# An antibody Fv against a bacterial cytoplasmic protein

The target was a small cytoplasmic protein from bacteria. Its site combined helical residues, including Arg12, Trp82 and Phe83, with loops carrying Tyr32, Trp46 and the acidic Glu44, Asp47 and Asp60.

Target sequence: MPTQPLDPLTAREHTSRHRDALEASALCGCFYCLTTFPPTEIQEWWDDETTAVCPHCGVDAIIGDSVVALTPEFLKAMQAYWFQD

Starting Fv: VH: EVQLQESGPSLVKPSQTLSLTCSVTGDSLIYKYWSWIRKFPGNKLEYMGYIRHTGGARYHPSLKSRISITRDTSKNQYYLQLNSVTTEDTATYYCASFFSPVWGAGTTVTVSS VL: DIVLTQSPATLSVTPGDSVSLSCRASQSVSNFLHWYQQKSHESPRLLIKYTDERASGIPSRFSGSGSGTDFTLSINSVETEDFGMYFCQQTRHGSWTFGGGTKLEIK

Here is the predicted structure of the unmutated complex.
């Protein structure tokens, strides 16, 4: 099976309006607070209930493992790309 | 180098809408999350909210009913709109990158009749 | 909301002294605790991110430590340009919050 991690810019398209992909995932990850959790923990949605809010930190910075190899390294790369200067 | 600059009125009357602009140079709005923070007299800081890389915005719950953060990517600007202001909204308003090593210089807004 | 309590409210020191500033969180924020400096008439400046990581360009006399609920900003050998306000911020939970600040002033 391909183990193709997305680069952070390409992964952007999977970080909003992504409910179907999250619900198809075994795990979701927040690339702000770096926690992982099953999609069933998500309690708040934006963008007409299609964009997830992290249940742990409240930042809408979620991606699911249905679209990316969800590793600690990937989440840290996303955090650096989107949240550090 | 990323730079942020706030602009807008320094005086707003109670019950009116406060509108501020943040002009961003050195980076594009679509690659980061961008925030508004204010500092009250007495040195209290409040994180007001942010606009994320896709254009959606999130707000501090205490402001949610009257705040709006929007952007215009063609001008590389993002905006704060705060409705129904009172004298308690008098503060210095800062725009900043989301995880805030880069702040604008701040603009002081007084709400007074 | 997570309350961050900074102490002392004011710290009067002579340049050359070493000091510690405290920030205590009402519940664990893991390592998502950051420190800012704000001098008179300036915007805040990020000093320390994630408890103990100095931001770019910050002198080594600044250091951070702690975990969970108890955090410390240390300044070795305070210099005259260090006087001003210091704020902690948590970004682990919900609406992000700042501490009330510690004023570092010349004795």
């Amino acid at each position: 099976m391909p183990t193709q991690p997305l680069d952070p810019l390409t992964a952007r398209e999977h970080t909003s309006r992504h409910r179907d992909a999250l619900e198809a995932s075994a795990l979701c990850g927040c690339f702000y607070c770096l926690t992982t959790f099953p999609p069933t923990e998500i309690q708040e949605w934006w963008d007409d209930e299609t964009t997830a809010v992290c249940p742990h930190c409240g930042v809408d910075a979620i991606i699911g493992d249905s679209v990316v190899a969800l590793t600690p390294e990937f989440l840290k790369a996303m955090q650096a790309y989107w949240f550090q200067d | 180098e990323v730079q942020l600059q706030e602009s807008g009125p320094s005086l707003v009357k109670p019950s009116q809408t406060l509108s501020l602009t943040c002009s961003v140079t050195g980076d594009s709005l679509i690659y980061k999350y961008w925030s508004w923070i204010r500092k009250f007299p007495g040195n209290k800081l409040e994180y007001m909210g942010y606009i994320r890389h896709t254009g959606g915005a999130r707000y501090h719950p205490s402001l949610k009913s009257r705040i709006s953060i929007t952007r215009d990517t063609s001008k590389n600007q993002y905006y704060l709109q705060l409705n129904s202001v009172t004298t308690e909204d008098t503060a210095t308003y800062y725009c900043a990158s989301f995880f805030s090593p880069v702040w604008g210089a701040g603009t002081t807004v007084t709400v007074s009749s | 909301d997570i309350v961050l309590t900074q102490s002392p409210a004011t710290l009067s020191v002579t340049p050359g002294d070493s000091v510690s500033l405290s920030c205590r969180a009402s519940q664990s924020v893991s390592n998502f605790l950051h420190w800012y400096q704000q001098k008179s008439h300036e915007s805040p400046r990020l000093l320390i991110k994630y408890t103990d990581e100095r931001a770019s360009g910050i002198p080594s006399r600044f250091s951070g430590s702690g975990s969970g609920t108890d955090f410390t900003l240390s300044i070795n050998s305070v210099e005259t340009e260090d006087f001003g306000m210091y704020f902690c911020q948590q970004t682990r939970h919900g609406s992000w919050t700042f501490g009330g600040g510690t004023k570092l002033e010349i004795k």

All structures here were modeled, so every effect on binding is a prediction rather than a measurement. Antibody residues carry HC or LC for heavy or light chain, numbered sequentially along each, and unprefixed residues belong to the target. Each trial was built on and compared with the incumbent, the best design up to then.

## The aromatic center and its rim

In trial 1, with HC Tyr33Ile and LC His34Ala, recognition of the target was predicted to deteriorate. HC Tyr33, in CDR-H1, had hydrogen-bonded to the Asp60 backbone and packed against Phe83, whereas LC His34 had no regular partner. The variant could not be placed reliably. I suspected the loss of the ring and hydroxyl, though neither substitution was tested alone.

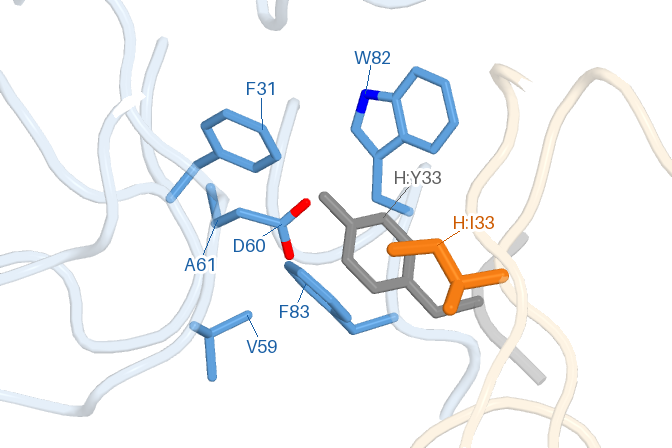
HC Tyr33Ile near Val59, Asp60 and Phe83, with the old side chain gray, the new one orange and target residues blue. Here and below, any dashes link polar atoms that lie close in one sampled model; the text follows the consensus of the predictions, so the two can differ.

As I read the prediction for trial 2, HC Ile30Met with HC Phe98Tyr was a non-event for binding. HC Met30 gained a backbone hydrogen bond to Arg12, and the LC Thr91 backbone gained one to Tyr32. HC Tyr98, in CDR-H3, kept Tyr32 and Phe83 but lost Val59. A potentially repulsive approach of HC Asp27 to Asp85 also disappeared, as it did in several other variants without evident benefit.

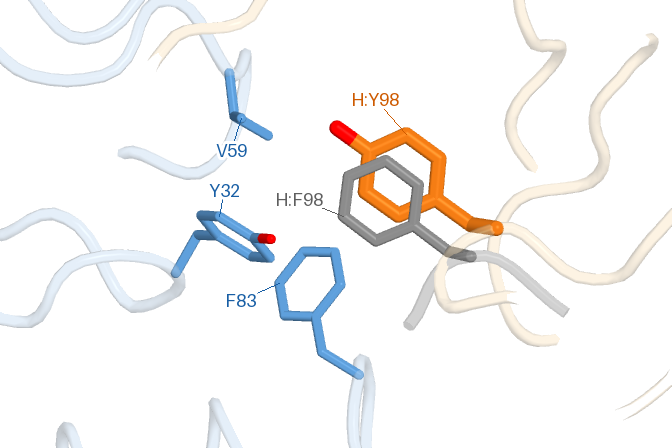
HC Phe98Tyr beside Tyr32, Val59 and Phe83.

The computed outcome of trial 3, HC Tyr33Met with LC Arg92Ala, was a loss of binding. No dependable pose emerged. LC Arg92 had only grazed His56 and Cys57, so the likelier cause lay at HC 33, where methionine offered flexible hydrophobic bulk but no ring or hydroxyl.

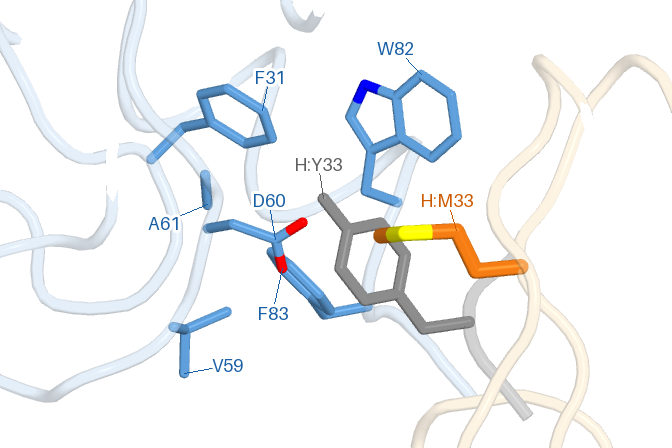
HC Tyr33Met beside Val59, Asp60, Trp82 and Phe83.

The trial 4 variant, LC Arg92Ser with LC Gly94Ile, was expected to bind about as strongly as the incumbent. In CDR-L3, the serine gave up the arginine's marginal contacts, and the isoleucine merely brushed Glu44 and Trp46. LC Arg92 thus seemed dispensable, strengthening my suspicion about the previous trial.

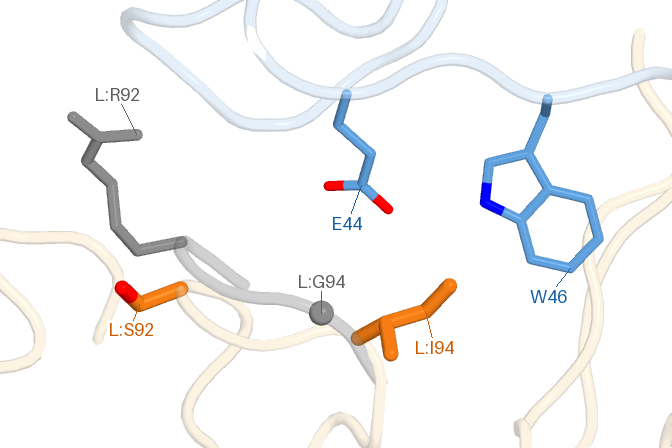
LC Arg92Ser and LC Gly94Ile near Glu44 and Trp46, with the old binder laid onto the new pose.

## CDR-H2 and the neighboring loops

With HC His53Gln and HC Thr54Leu in trial 5, predicted recognition continued essentially unaltered. The glutamine preserved the histidine's hydrogen bond to Thr15 and its packing on Trp82, but lost Arg12. The leucine left Ser16 for Arg12 and Glu13. This looked like an even exchange of contacts.

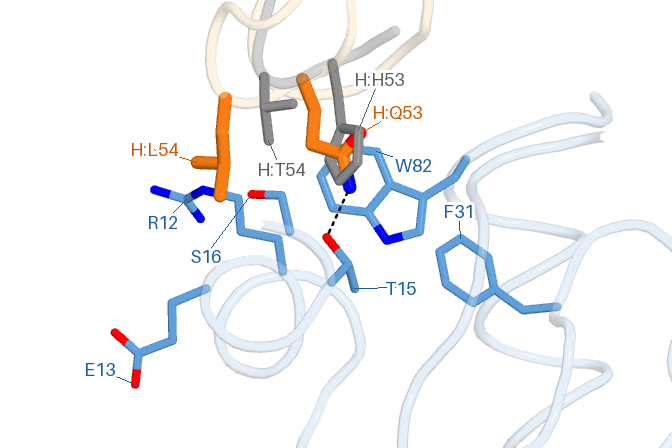
HC His53Gln and HC Thr54Leu among Arg12, Glu13, Thr15, Ser16 and Trp82.

Trial 6, HC Arg58Leu with LC Phe32Trp, was by my reading a predicted loss for binding. HC Arg58 had formed a salt bridge with Glu44, packed on Trp46 and Val53, and hydrogen-bonded to the Gly58 backbone. Leucine could supply neither polar interaction. The pose became uncertain, though, and a larger ring at LC 32, which had rested on Cys33, might also have contributed.

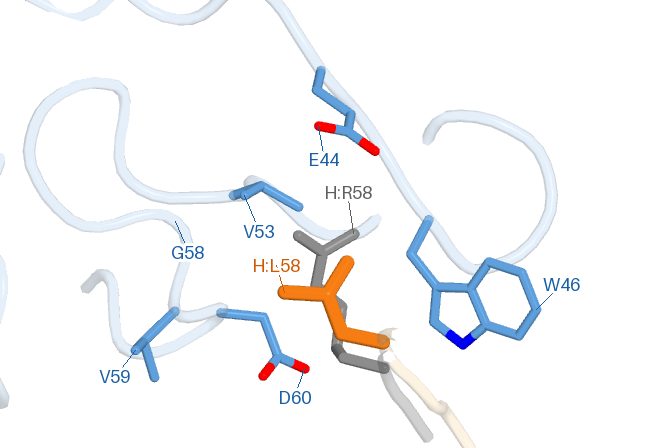
HC Arg58Leu near Glu44, Trp46, Val53 and Gly58.

The modeled outcome of trial 7, HC Phe99Leu with LC Tyr50Leu, was no real change in binding. HC 99 traded packing on Phe83 for packing on Tyr32, and LC 50 lost a faint touch on Tyr32. Neither ring appeared essential.

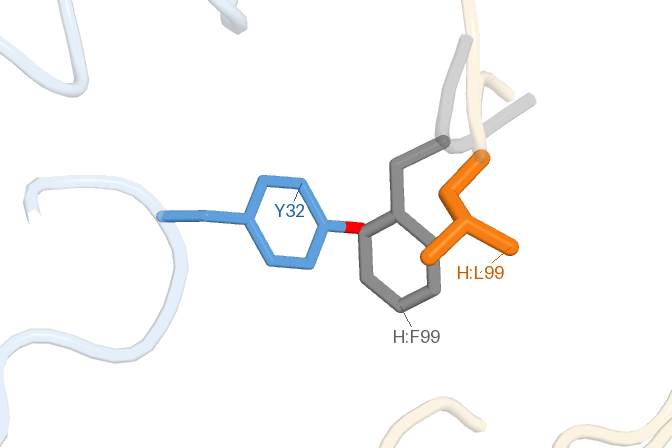
HC Phe99Leu beside Tyr32, with the old binder laid onto the new pose.

## Around Val59 and Asp60

The trial 8 variant, HC Tyr33Trp with HC Phe98His, would probably bind about as strongly, according to the model. The pose shifted. The tryptophan packed on Val59 and Asp60 without the tyrosine's hydrogen bond, while the histidine held none of the phenylalanine's contacts. HC Arg52 gained Trp46 and the backbones of Thr15 and Asp60, but its salt bridge to Asp47 went, as did that of HC Arg58 to Glu44. I inferred that a ring at HC 33 mattered more than the hydroxyl.

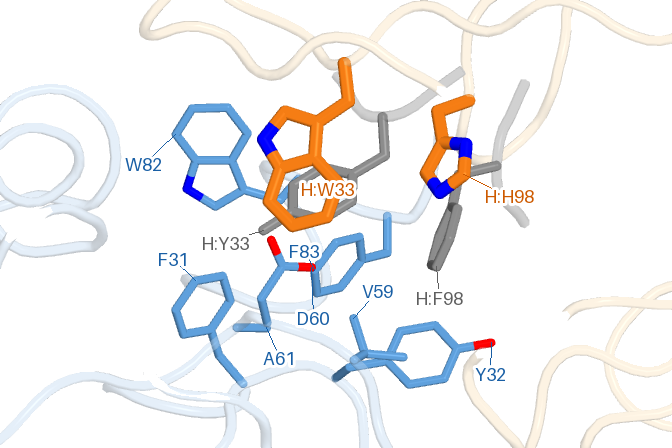
HC Tyr33Trp and HC Phe98His among Tyr32, Val59, Asp60 and Phe83.

When trial 9 introduced HC Tyr33Val and HC Arg58Trp, predicted recognition deteriorated sharply. No credible pose remained. The pair removed both the ring beside Phe83 and the positive charge facing Glu44, plausibly undoing two anchors at once.

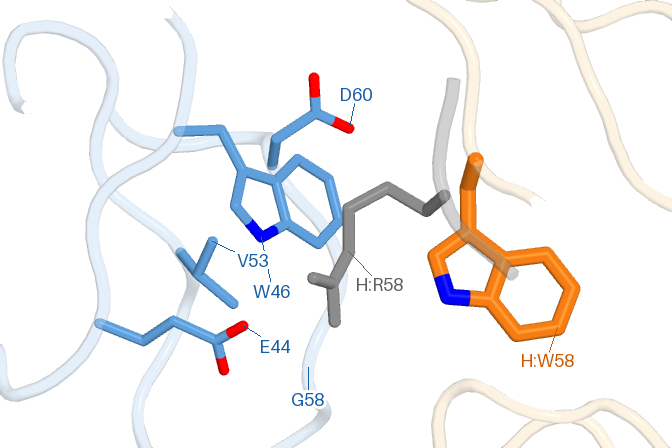
HC Arg58Trp near Glu44, Trp46, Val53 and Gly58.

I read trial 10, combining HC Tyr33Ile, HC Phe99Leu, LC Phe32Leu and LC Gly94Glu, as a predicted loss for binding. Rings that had packed on Phe83 and Cys33 became aliphatic, an acid was added to CDR-L3, and the complex could not be modeled with confidence. Blame could not be divided, but the result fitted the other nonaromatic replacements at HC 33.

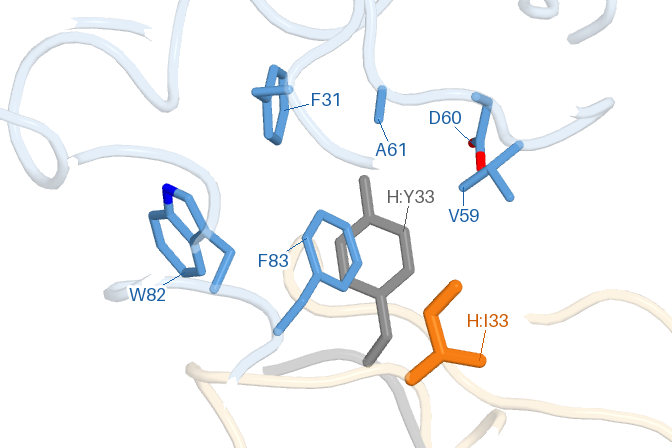
HC Tyr33Ile beside Val59, Asp60, Trp82 and Phe83.

## The helical edge at Arg12

The computed outcome of trial 11, HC Tyr31Trp with LC His34Asp, was no appreciable change in binding. The larger ring kept Leu9 and added Tyr81, while LC 34 still had no steady partner. LC Arg92 picked up Cys57 and the Pro55 backbone. The contacts did not explain why these additions brought nothing.

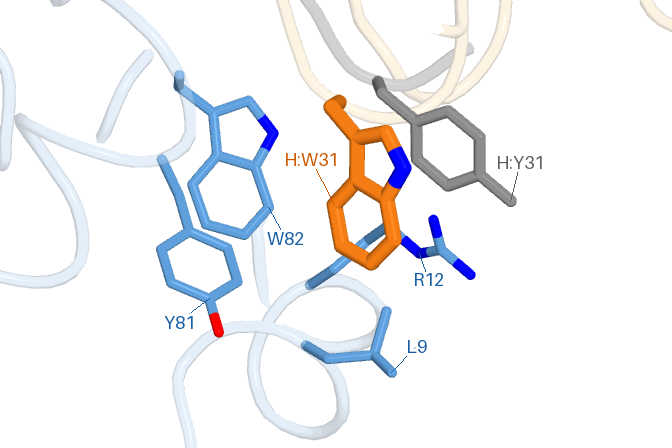
HC Tyr31Trp near Leu9, Arg12, Tyr81 and Trp82.

The trial 12 variant, HC Tyr31Asp with HC His53Leu, was predicted to bind more strongly and became the incumbent. The aspartate exchanged packing on Leu9 for a salt bridge with Arg12 and a hydrogen bond to Tyr81. The leucine dropped the histidine's contacts, but HC Arg52 took over bonding to Thr15 and HC Tyr33 reached Trp82. The salt bridges to Asp47 and Glu44 were lost. Charge pairing with Arg12 was my preferred explanation, though it was never isolated.

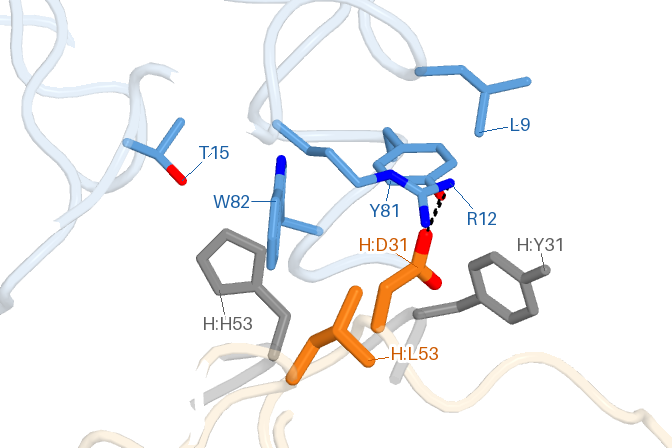
HC Tyr31Asp and HC His53Leu among Leu9, Arg12, Thr15, Tyr81 and Trp82.

## The acidic patch around Trp46

With HC Arg52Ser and HC Arg58Lys in trial 13, predicted recognition improved, and both were carried forward. The serine gave up Thr15 and replaced a salt bridge to Asp60 with a hydrogen bond, while packing on Trp46. The lysine kept Trp46, released Gly58 and restored the bridge to Glu44. HC Tyr33 gained a hydrogen bond to the Asp60 side chain, and HC Tyr50 traded its own for Trp46 and the Gly58 backbone. HC Asp31 lost its bond to Tyr81, and HC Tyr33 left Trp82. Perhaps the smaller residue at HC 52 let its neighbors settle better.

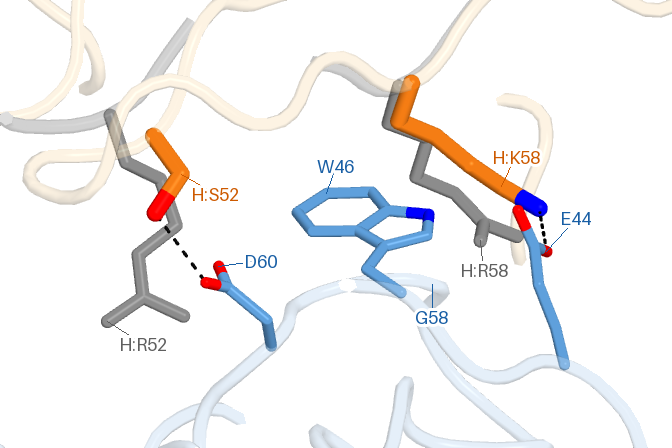
HC Arg52Ser and HC Arg58Lys near Glu44, Trp46, Gly58 and Asp60, with the old binder laid onto the new pose.

To my eye, trial 14, HC Lys58Arg with LC Trp96Phe, was a predicted non-event for binding. Arginine held Glu44 and Trp46 as lysine had, suggesting that either cation served. Phenylalanine lost the tryptophan's packing on Tyr32 and Val59 and its hydrogen bond to the Cys57 backbone. LC Gly94 also lost its bond to His56, but new bonds from LC Thr91 to Tyr32 and LC Arg92 to His56 may have compensated.

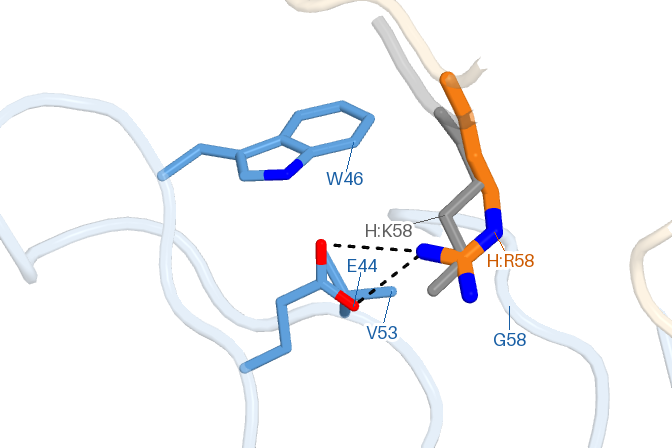
HC Lys58Arg beside Glu44, Trp46, Val53 and Gly58.

The modeled outcome of trial 15, HC Gly56Asn with LC Gly94Gln, was a gain in binding, and the pair joined the incumbent. Where glycine had scarcely reached Trp46, the asparagine packed on it and hydrogen-bonded to Asp47. The glutamine kept the main-chain bond to His56, added a bond to the Pro55 backbone and packed on Cys57 and Gly58. Both amides seemed to bring hydrogen-bonding groups within reach of available partners, so either could have driven the gain.

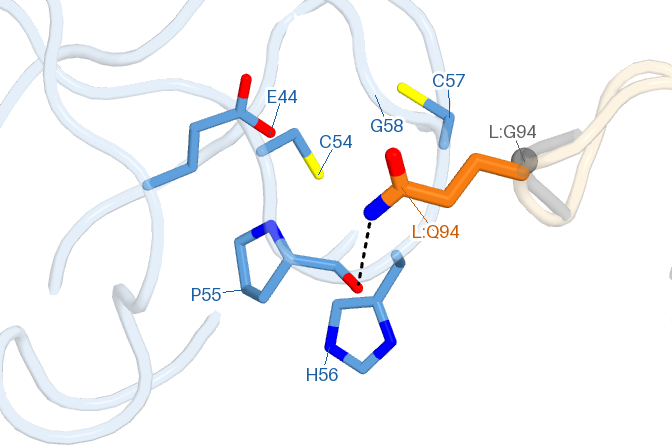
LC Gly94Gln alongside Pro55, His56, Cys57 and Gly58.

## CDR-H3 and the periphery

The trial 16 variant, with HC Lys32Arg, HC Phe99Leu, HC Pro101Ala and LC Glu53Thr, was expected to bind more strongly and became the incumbent. HC Leu99 kept Tyr32 and Phe83 but lost Gln84. The other positions had no steady target contact before or after. The contacts did not explain the gain, and the same leucine had been part of a neutral pair in trial 7.

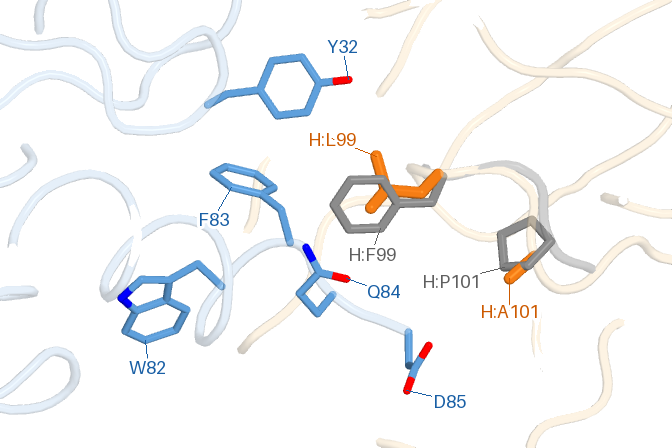
HC Phe99Leu and HC Pro101Ala near Tyr32, Phe83 and Gln84.

## What the target favored

The best design combined the substitutions of trials 12, 13, 15 and 16. Its predicted binding was far better than that of the start, and its interface was modeled confidently.

Final Fv: VH: EVQLQESGPSLVKPSQTLSLTCSVTGDSLIDRYWSWIRKFPGNKLEYMGYISLTGNAKYHPSLKSRISITRDTSKNQYYLQLNSVTTEDTATYYCASFLSAVWGAGTTVTVSS VL: DIVLTQSPATLSVTPGDSVSLSCRASQSVSNFLHWYQQKSHESPRLLIKYTDTRASGIPSRFSGSGSGTDFTLSINSVETEDFGMYFCQQTRHQSWTFGGGTKLEIK

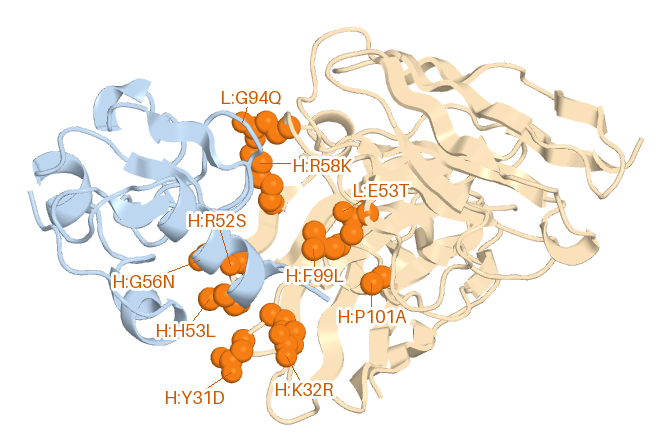
The final complex, with the target pale blue, the binder pale orange and side chains that differ from the start as orange spheres.

The predictions favored an aromatic residue at HC 33, against Val59, Asp60 and Phe83, and lysine or arginine at HC 58, facing Glu44 and Trp46. Around these they favored, always in combinations, aspartate at HC 31 for Arg12, a small hydroxyl side chain at HC 52 for Asp60, and amides at HC 56 for Asp47 and at LC 94 for the Pro55 to Gly58 loop. HC Tyr50 bridged Trp46 and the Gly58 and Asp60 backbones.

Hydrophobic packing came from HC Leu53 on Trp82, and from HC Phe98, HC Leu99, LC Phe32 and LC Trp96 across Tyr32, Cys33, Val59 and Phe83, although several of these positions tolerated change. The predictions argued most against aliphatic residues at HC 33 and uncharged hydrophobic ones at HC 58, since every variant carrying either fared worse and lacked a reliable pose.